Student: The target is an ASCH domain-containing protein from Bifidobacterium animalis: MLSHMMVTAKLRPELWELIATGVKRWELRYGEYVCTPDVFQFIHPDTRMILGYARIVDEVRLVDWTPGLLAQLGTVDVELVEALFKDRRMPVHAYHVIPVEVGELLDGFARRVGDDMALNRELLRGDGKVV

The starting design is a 74-residue minibinder: EKFKIEFDPDDDEDELFDLLSFLFNLSASSSRFDDDDFDDDDDDYFASHFSYDSSSGRLSVKIYNKNDDEIITF

Predicted complex (target, then binder):
Amino acid sequence: MLSHMMVTAKLRPELWELIATGVKRWELRYGEYVCTPDVFQFIHPDTRMILGYARIVDEVRLVDWTPGLLAQLGTVDVELVEALFKDRRMPVHAYHVIPVEVGELLDGFARRVGDDMALNRELLRGDGKVV
Amino acid sequence: EKFKIEFDPDDDEDELFDLLSFLFNLSASSSRFDDDDFDDDDDDYFASHFSYDSSSGRLSVKIYNKNDDEIITF
Repeated sequence: MLSHMMVTAKLRPELWELIATGVKRWELRYGEYVCTPDVFQFIHPDTRMILGYARIVDEVRLVDWTPGLLAQLGTVDVELVEALFKDRRMPVHAYHVIPVEVGELLDGFARRVGDDMALNRELLRGDGKVV
Repeated sequence: EKFKIEFDPDDDEDELFDLLSFLFNLSASSSRFDDDDFDDDDDDYFASHFSYDSSSGRLSVKIYNKNDDEIITF
């Protein structure tokens, strides 16, 4: 079984620009997702238009964090951190993000599905099973 | 009502690409963000689980929110 988990989430456009240029490498999220994502789909907080996509290549769960640590790690002003991350007992998840074009992401998934189909046909040829 | 999308394993990659592109845009345009007040917006999100089961040849998409209350299965 091939599987991908995408999280669609709001992001300030100026922070997306930092991700897109490689300046911001870690995206911070307060609390826990109900899933383990491998891709972000970032949308504009007001218009809901797609800003861009990023692969998640690592995840670190931070406890006992400070606003200064979060600001440095996430490439975000400490004042914004203090406004968003108010309960210091709540963990913060830091996602290592690499910007990716949507076409590259879709081509990669479609190719892996196609490769898995071809492999399954080859393995099942002697069995005679076809779906 | 639920949609079920079955993908024939003999279809070419361009048709799969178009279907996936459509589903990516659908997840982005959802009006199901639980948000009445933009200034106090918490970290609302949707999760989209794309899975392919090679034994059945089926592509499945499940979309749900942070409360796990709204599940759309294709």

Where do they meet?

Tutor: The binder's first strand pairs with the target strand spanning Leu2 to Thr8, while its first helix lies against a hydrophobic surface including target Leu106, Phe109, Ala110 and Val113. All structures and outcomes here are computed predictions, judged at the interface rather than measured.

Student: What about a trial with isoleucine in place of binder Leu16, glutamine in place of Ala28 and valine in place of Ala47?

Tutor: Leu16 touches target Ala110 and Val113, Ala28 meets target Ile50, and Ala47 makes only glancing contact. The trio is predicted to be helpful and is kept. Ile16 adds target Met117, Gln28 hydrogen-bonds to target Gln41, and Val47 rests against target Cys35. Any of these could contribute.

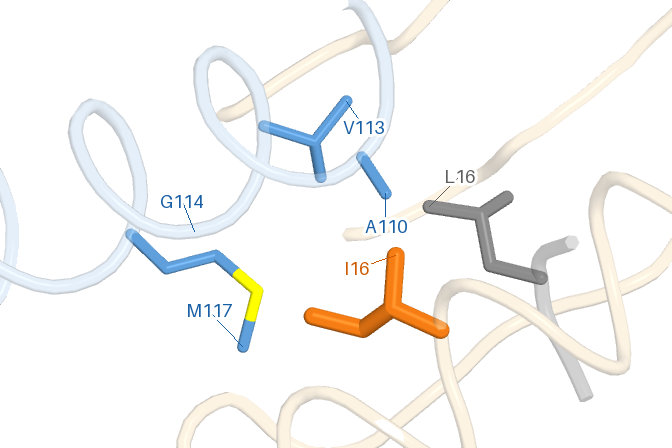
Isoleucine (orange) in place of Leu16 (gray), with target Ala110, Val113 and Met117 (blue). Throughout, dashed lines are the polar contacts of just the one model drawn; the text counts only contacts that most of the models share.

Student: And aspartate in place of Phe38?

Tutor: That loop residue lies against target Lys10, Ile43 and Arg48, its backbone hydrogen-bonding to the arginine. The variant scores below the best design so far. Asp38 finds no lasting contact, suggesting that negative charge cannot substitute for the ring's packing, even near basic residues.

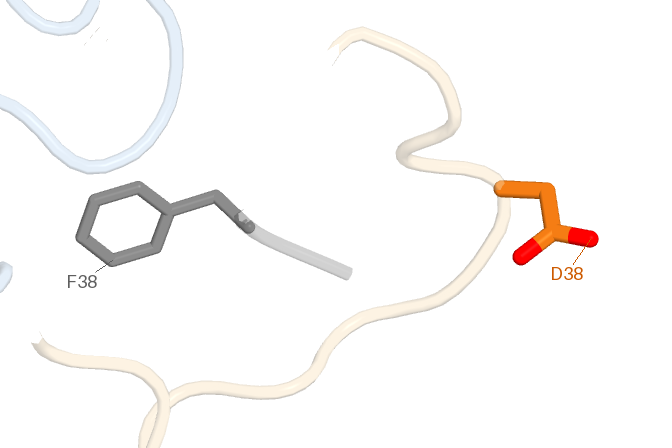
Aspartate in place of Phe38, with the old binder overlaid.

Student: Leucine in place of Pro9?

Tutor: The proline's backbone hydrogen-bonds to target Arg121. The change is predicted to be harmless, but is not kept. Leu9 trades that bond for contact with target Met117, perhaps an even exchange.

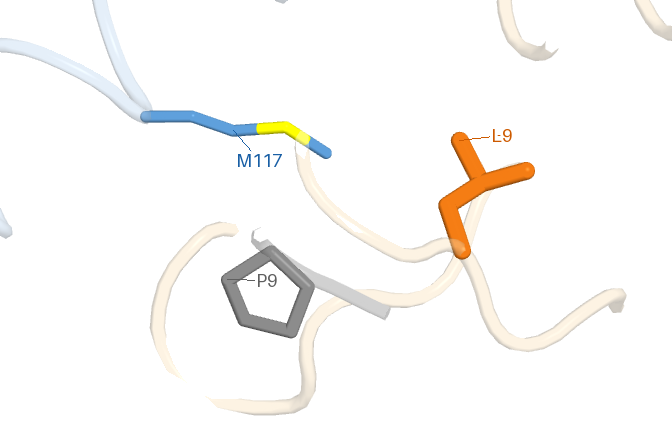
Leucine in place of Pro9, beside target Met117.

Student: Suppose valine goes in place of both Pro9 and Phe38?

Tutor: Those residues reach target Arg121 and the patch around target Ile43, respectively. This pair underperforms in silico. Val9 touches target Met117, while Val38 has no stable partner, so the missing ring is the likelier cause.

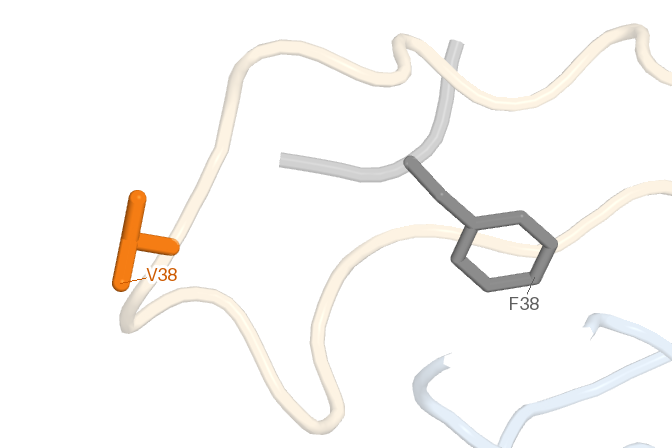
Valine in place of Phe38, with the old binder overlaid.

Student: How about asparagine in place of both Leu20 and Ser51, with tyrosine in place of Phe38?

Tutor: Leu20 sits against target Phe109 and Ala110, Ser51 against target Met1, and Phe38 on the patch just described. The design scores far below the best design so far and cannot be placed reliably. A polar amide at position 20 may suit the hydrophobic surface poorly, though no change is isolated.

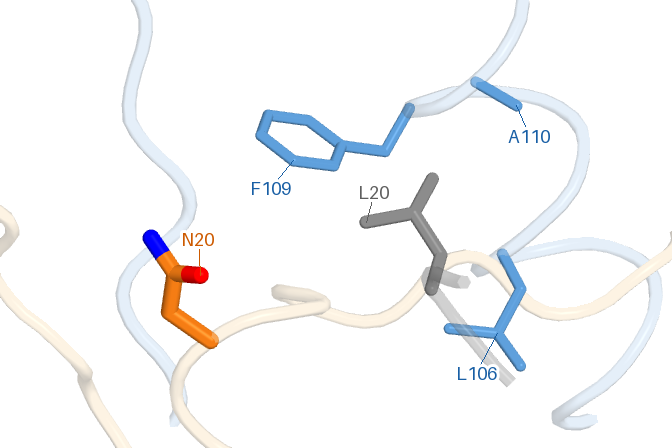
Asparagine in place of Leu20, overlaid on the earlier pose near target Leu106, Phe109 and Ala110.

Student: Alanine in place of Leu20, and phenylalanine in place of Tyr52?

Tutor: Leu20 covers target Phe109 and Ala110; Tyr52 contacts target Leu2, Val113, Asp116 and Met117. Together the changes are predicted to be harmful. Ala20 touches only target Leu106, and Phe52 keeps its strand pairing but loses packing against target Leu2 and Asp116. Either loss could matter.

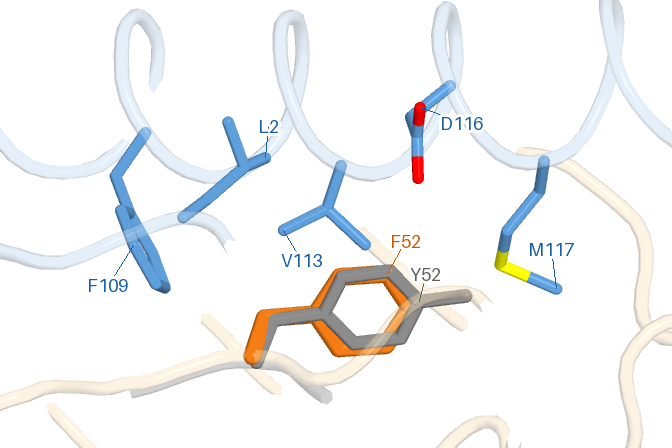
Phenylalanine in place of Tyr52, with target Leu2, Val113, Asp116 and Met117.

Student: What of phenylalanine in place of Leu20, with proline in place of Ser21?

Tutor: Beside the leucine on target Phe109 and Ala110, Ser21 just grazes target Leu106. The variant underperforms in silico. Phe20 retains only target Phe109, Pro21 meets target Leu106, and binder Ile16 loses contacts. The bulky ring or the proline, which lacks a backbone hydrogen-bond donor, may distort the helix.

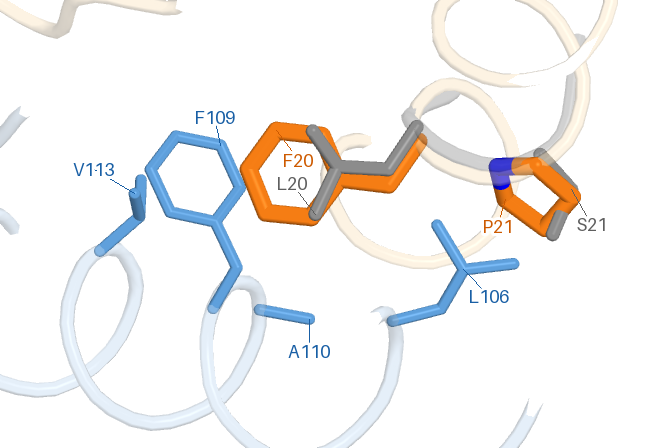
Phenylalanine and proline in place of Leu20 and Ser21, near target Leu106, Phe109 and Ala110.

Student: Serine in place of Gln28, isoleucine in place of His49 and leucine in place of Phe50?

Tutor: Gln28 bonds to target Gln41, His49 touches target Ser3 and Met5, and Phe50 pairs with target His4 while touching target Phe109. The combination is predicted to be very harmful. No dependable pose emerges; disturbed strand pairing is one possible reason.

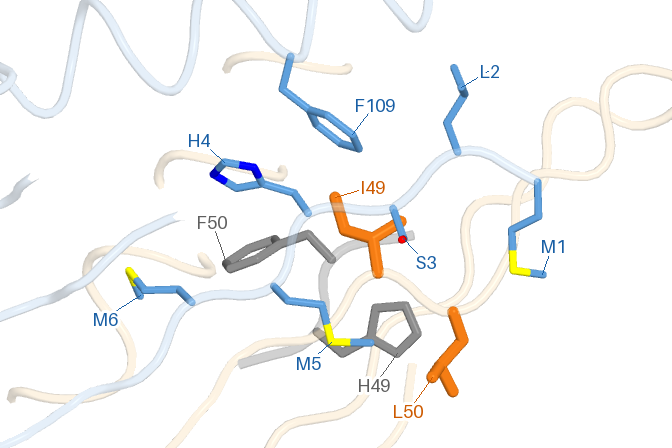
Isoleucine and leucine in place of His49 and Phe50, overlaid on the earlier pose along target Met1 to Met6.

Student: And glutamine in place of Phe24, with leucine in place of Phe38?

Tutor: Phe24 nestles among target Met6, Tyr53, Val102 and Leu106, while Phe38 covers the patch around target Ile43. This scores below the best design so far. The binder shifts, Gln24 only brushes target Ile50, and Leu38 holds no contact. Both sites plausibly prefer aromatic rings.

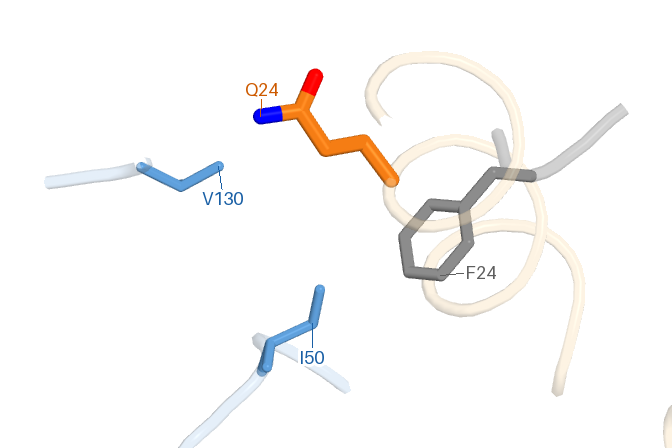
Glutamine in place of Phe24, with target Ile50 and Val130.

Student: Leucine in place of Phe7?

Tutor: Phe7 leans on target Met117. Leucine outperforms it in silico and is carried forward. Leu7 scarcely reaches target Val113 and Met117, but binder Glu13 gains contact with target Ala110 and Arg111. Perhaps the smaller side chain lets the helix settle.

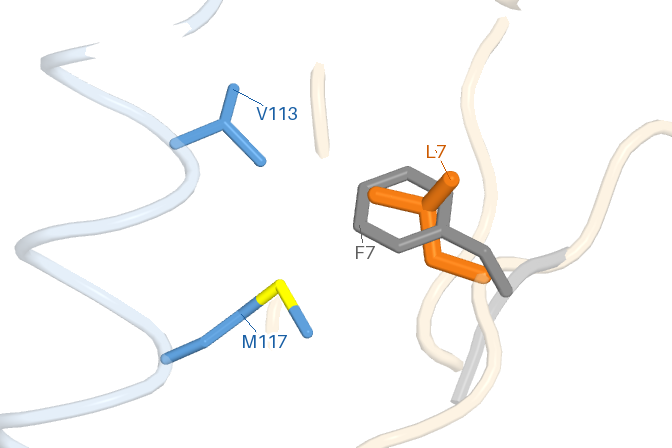
Leucine in place of Phe7, near target Val113 and Met117.

Student: What about leucine in place of Tyr45 and tyrosine in place of Phe50?

Tutor: Tyr45 contacts target Val7, Tyr33 and Val34, hydrogen-bonding to the Val34 backbone; Phe50 pairs with target His4. The variant badly underperforms in silico. Tyr50 keeps the pairing, whereas Leu45 merely skims the target. Losing Tyr45's ring and hydroxyl seems the likelier cause, though it is not tested alone.

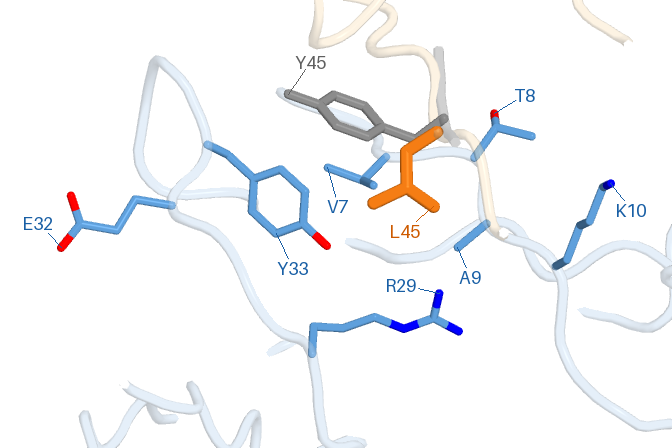
Leucine in place of Tyr45, near target Val7, Thr8, Lys10 and Tyr33.

Student: Tyrosine in place of Phe17, glutamine in place of Asp36 and leucine in place of Phe38?

Tutor: Phe17 touches target Leu106 and Asp107, Asp36 has no regular partner, and Phe38 spans target Lys10, Ile43 and Arg48. These changes are predicted to be very harmful. Tyr17 preserves its contacts and Gln36 grazes target Arg48, but Leu38 retains only target Lys10, which may explain the drop.

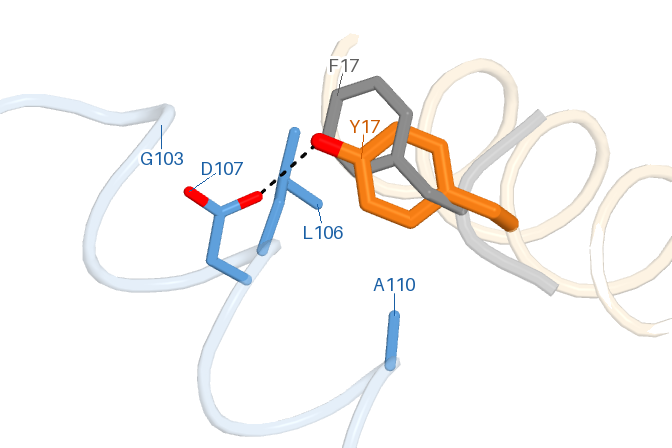
Tyrosine in place of Phe17, with target Leu106, Asp107 and Ala110.

Student: Leucine in place of Ser31 and threonine in place of Asp35?

Tutor: Ser31 makes no lasting contact, while Asp35 forms a salt bridge with target Arg48. The pair scores above the best design so far and is kept. Neither new residue consistently touches the target, so the contacts do not explain the gain.

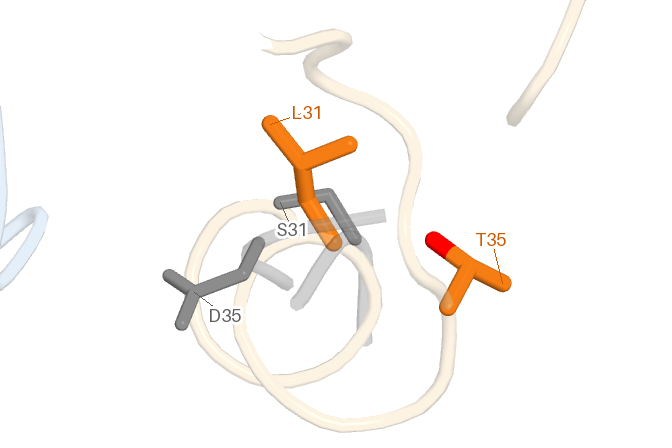
Leucine and threonine in place of Ser31 and Asp35, with the old binder overlaid.

Student: What if tyrosine goes in place of Phe17 and glutamine in place of Asp36?

Tutor: Phe17 still meets target Leu106 and Asp107, and Asp36 remains unengaged. The variant scores about level and is not adopted. Tyr17 adds target Ala110, while Gln36 stays free. This implicates Leu38 in the earlier triple change, although the background differs slightly.

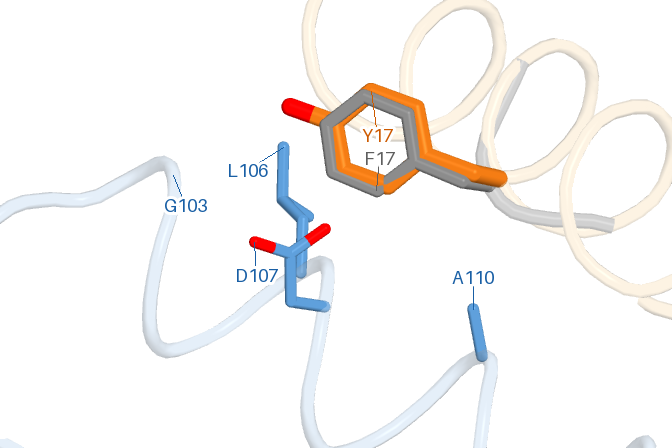
Tyrosine in place of Phe17, beside target Gly103, Leu106, Asp107 and Ala110.

Student: Asparagine in place of Asp42, with glutamine in place of Asn65?

Tutor: Asp42 lightly touches target Lys10, as Asn65 does target Val34. The result scores far below the best design so far. Neither replacement keeps a contact, but such faint losses hardly explain so large a drop.

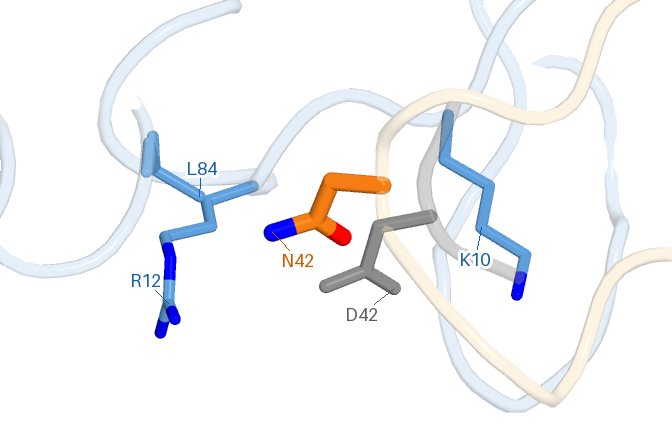
Asparagine in place of Asp42, with target Lys10, Arg12 and Leu84.

Student: And alanine in place of Ser48?

Tutor: Ser48 lies against target Met6, their backbones hydrogen-bonded. The change is predicted to be very harmful, leaving no trustworthy pose. Alanine could make the same backbone bond, so the hydroxyl may matter in a way the contacts do not reveal.

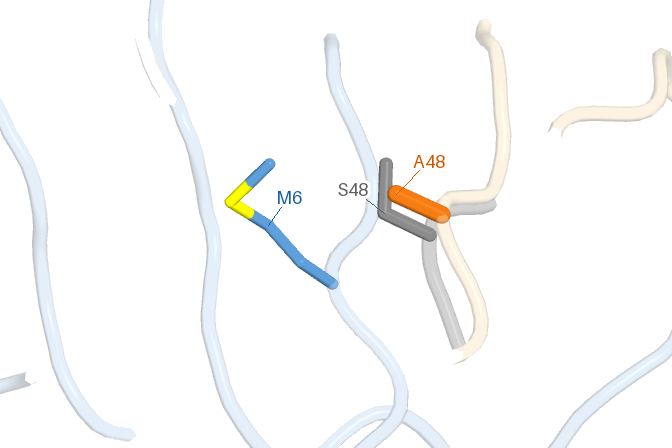
Alanine in place of Ser48, beside target Met6.

Student: Which design comes out best overall?

Tutor: The one carrying Leu7, Ile16, Gln28, Leu31, Thr35 and Val47. It scores far above the start, with a confidently predicted interface: EKFKIELDPDDDEDEIFDLLSFLFNLSQSSLRFDTDDFDDDDDDYFVSHFSYDSSSGRLSVKIYNKNDDEIITF

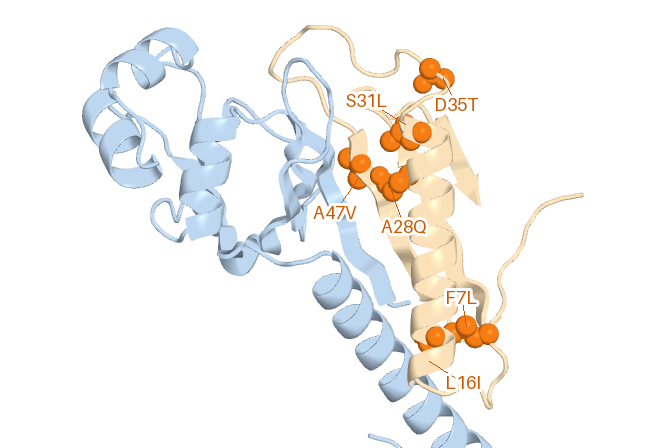
The final complex, with the target pale blue, the binder pale orange and changed side chains as orange spheres.

Student: So what does this target want from a binder?

Tutor: The predictions favor a strand that pairs through binder Phe46, Ser48, Phe50 and Tyr52, with serine retained at 48. Beside it they favor a hydrophobic helix face: Ile16, phenylalanine or tyrosine at 17, medium-sized Leu20 and aromatic Phe24, with Gln28 reaching target Gln41. In the binder's loops, they favor the rings of Phe38 and Tyr45, but leucine over phenylalanine at 7.

They disfavor alanine at 48 and every variant replacing Phe38 or Leu20, though Leu20, like Phe24 and Tyr45, is never changed alone. They also caution against altering binder Asp42 and Asn65 together, however peripheral those residues look.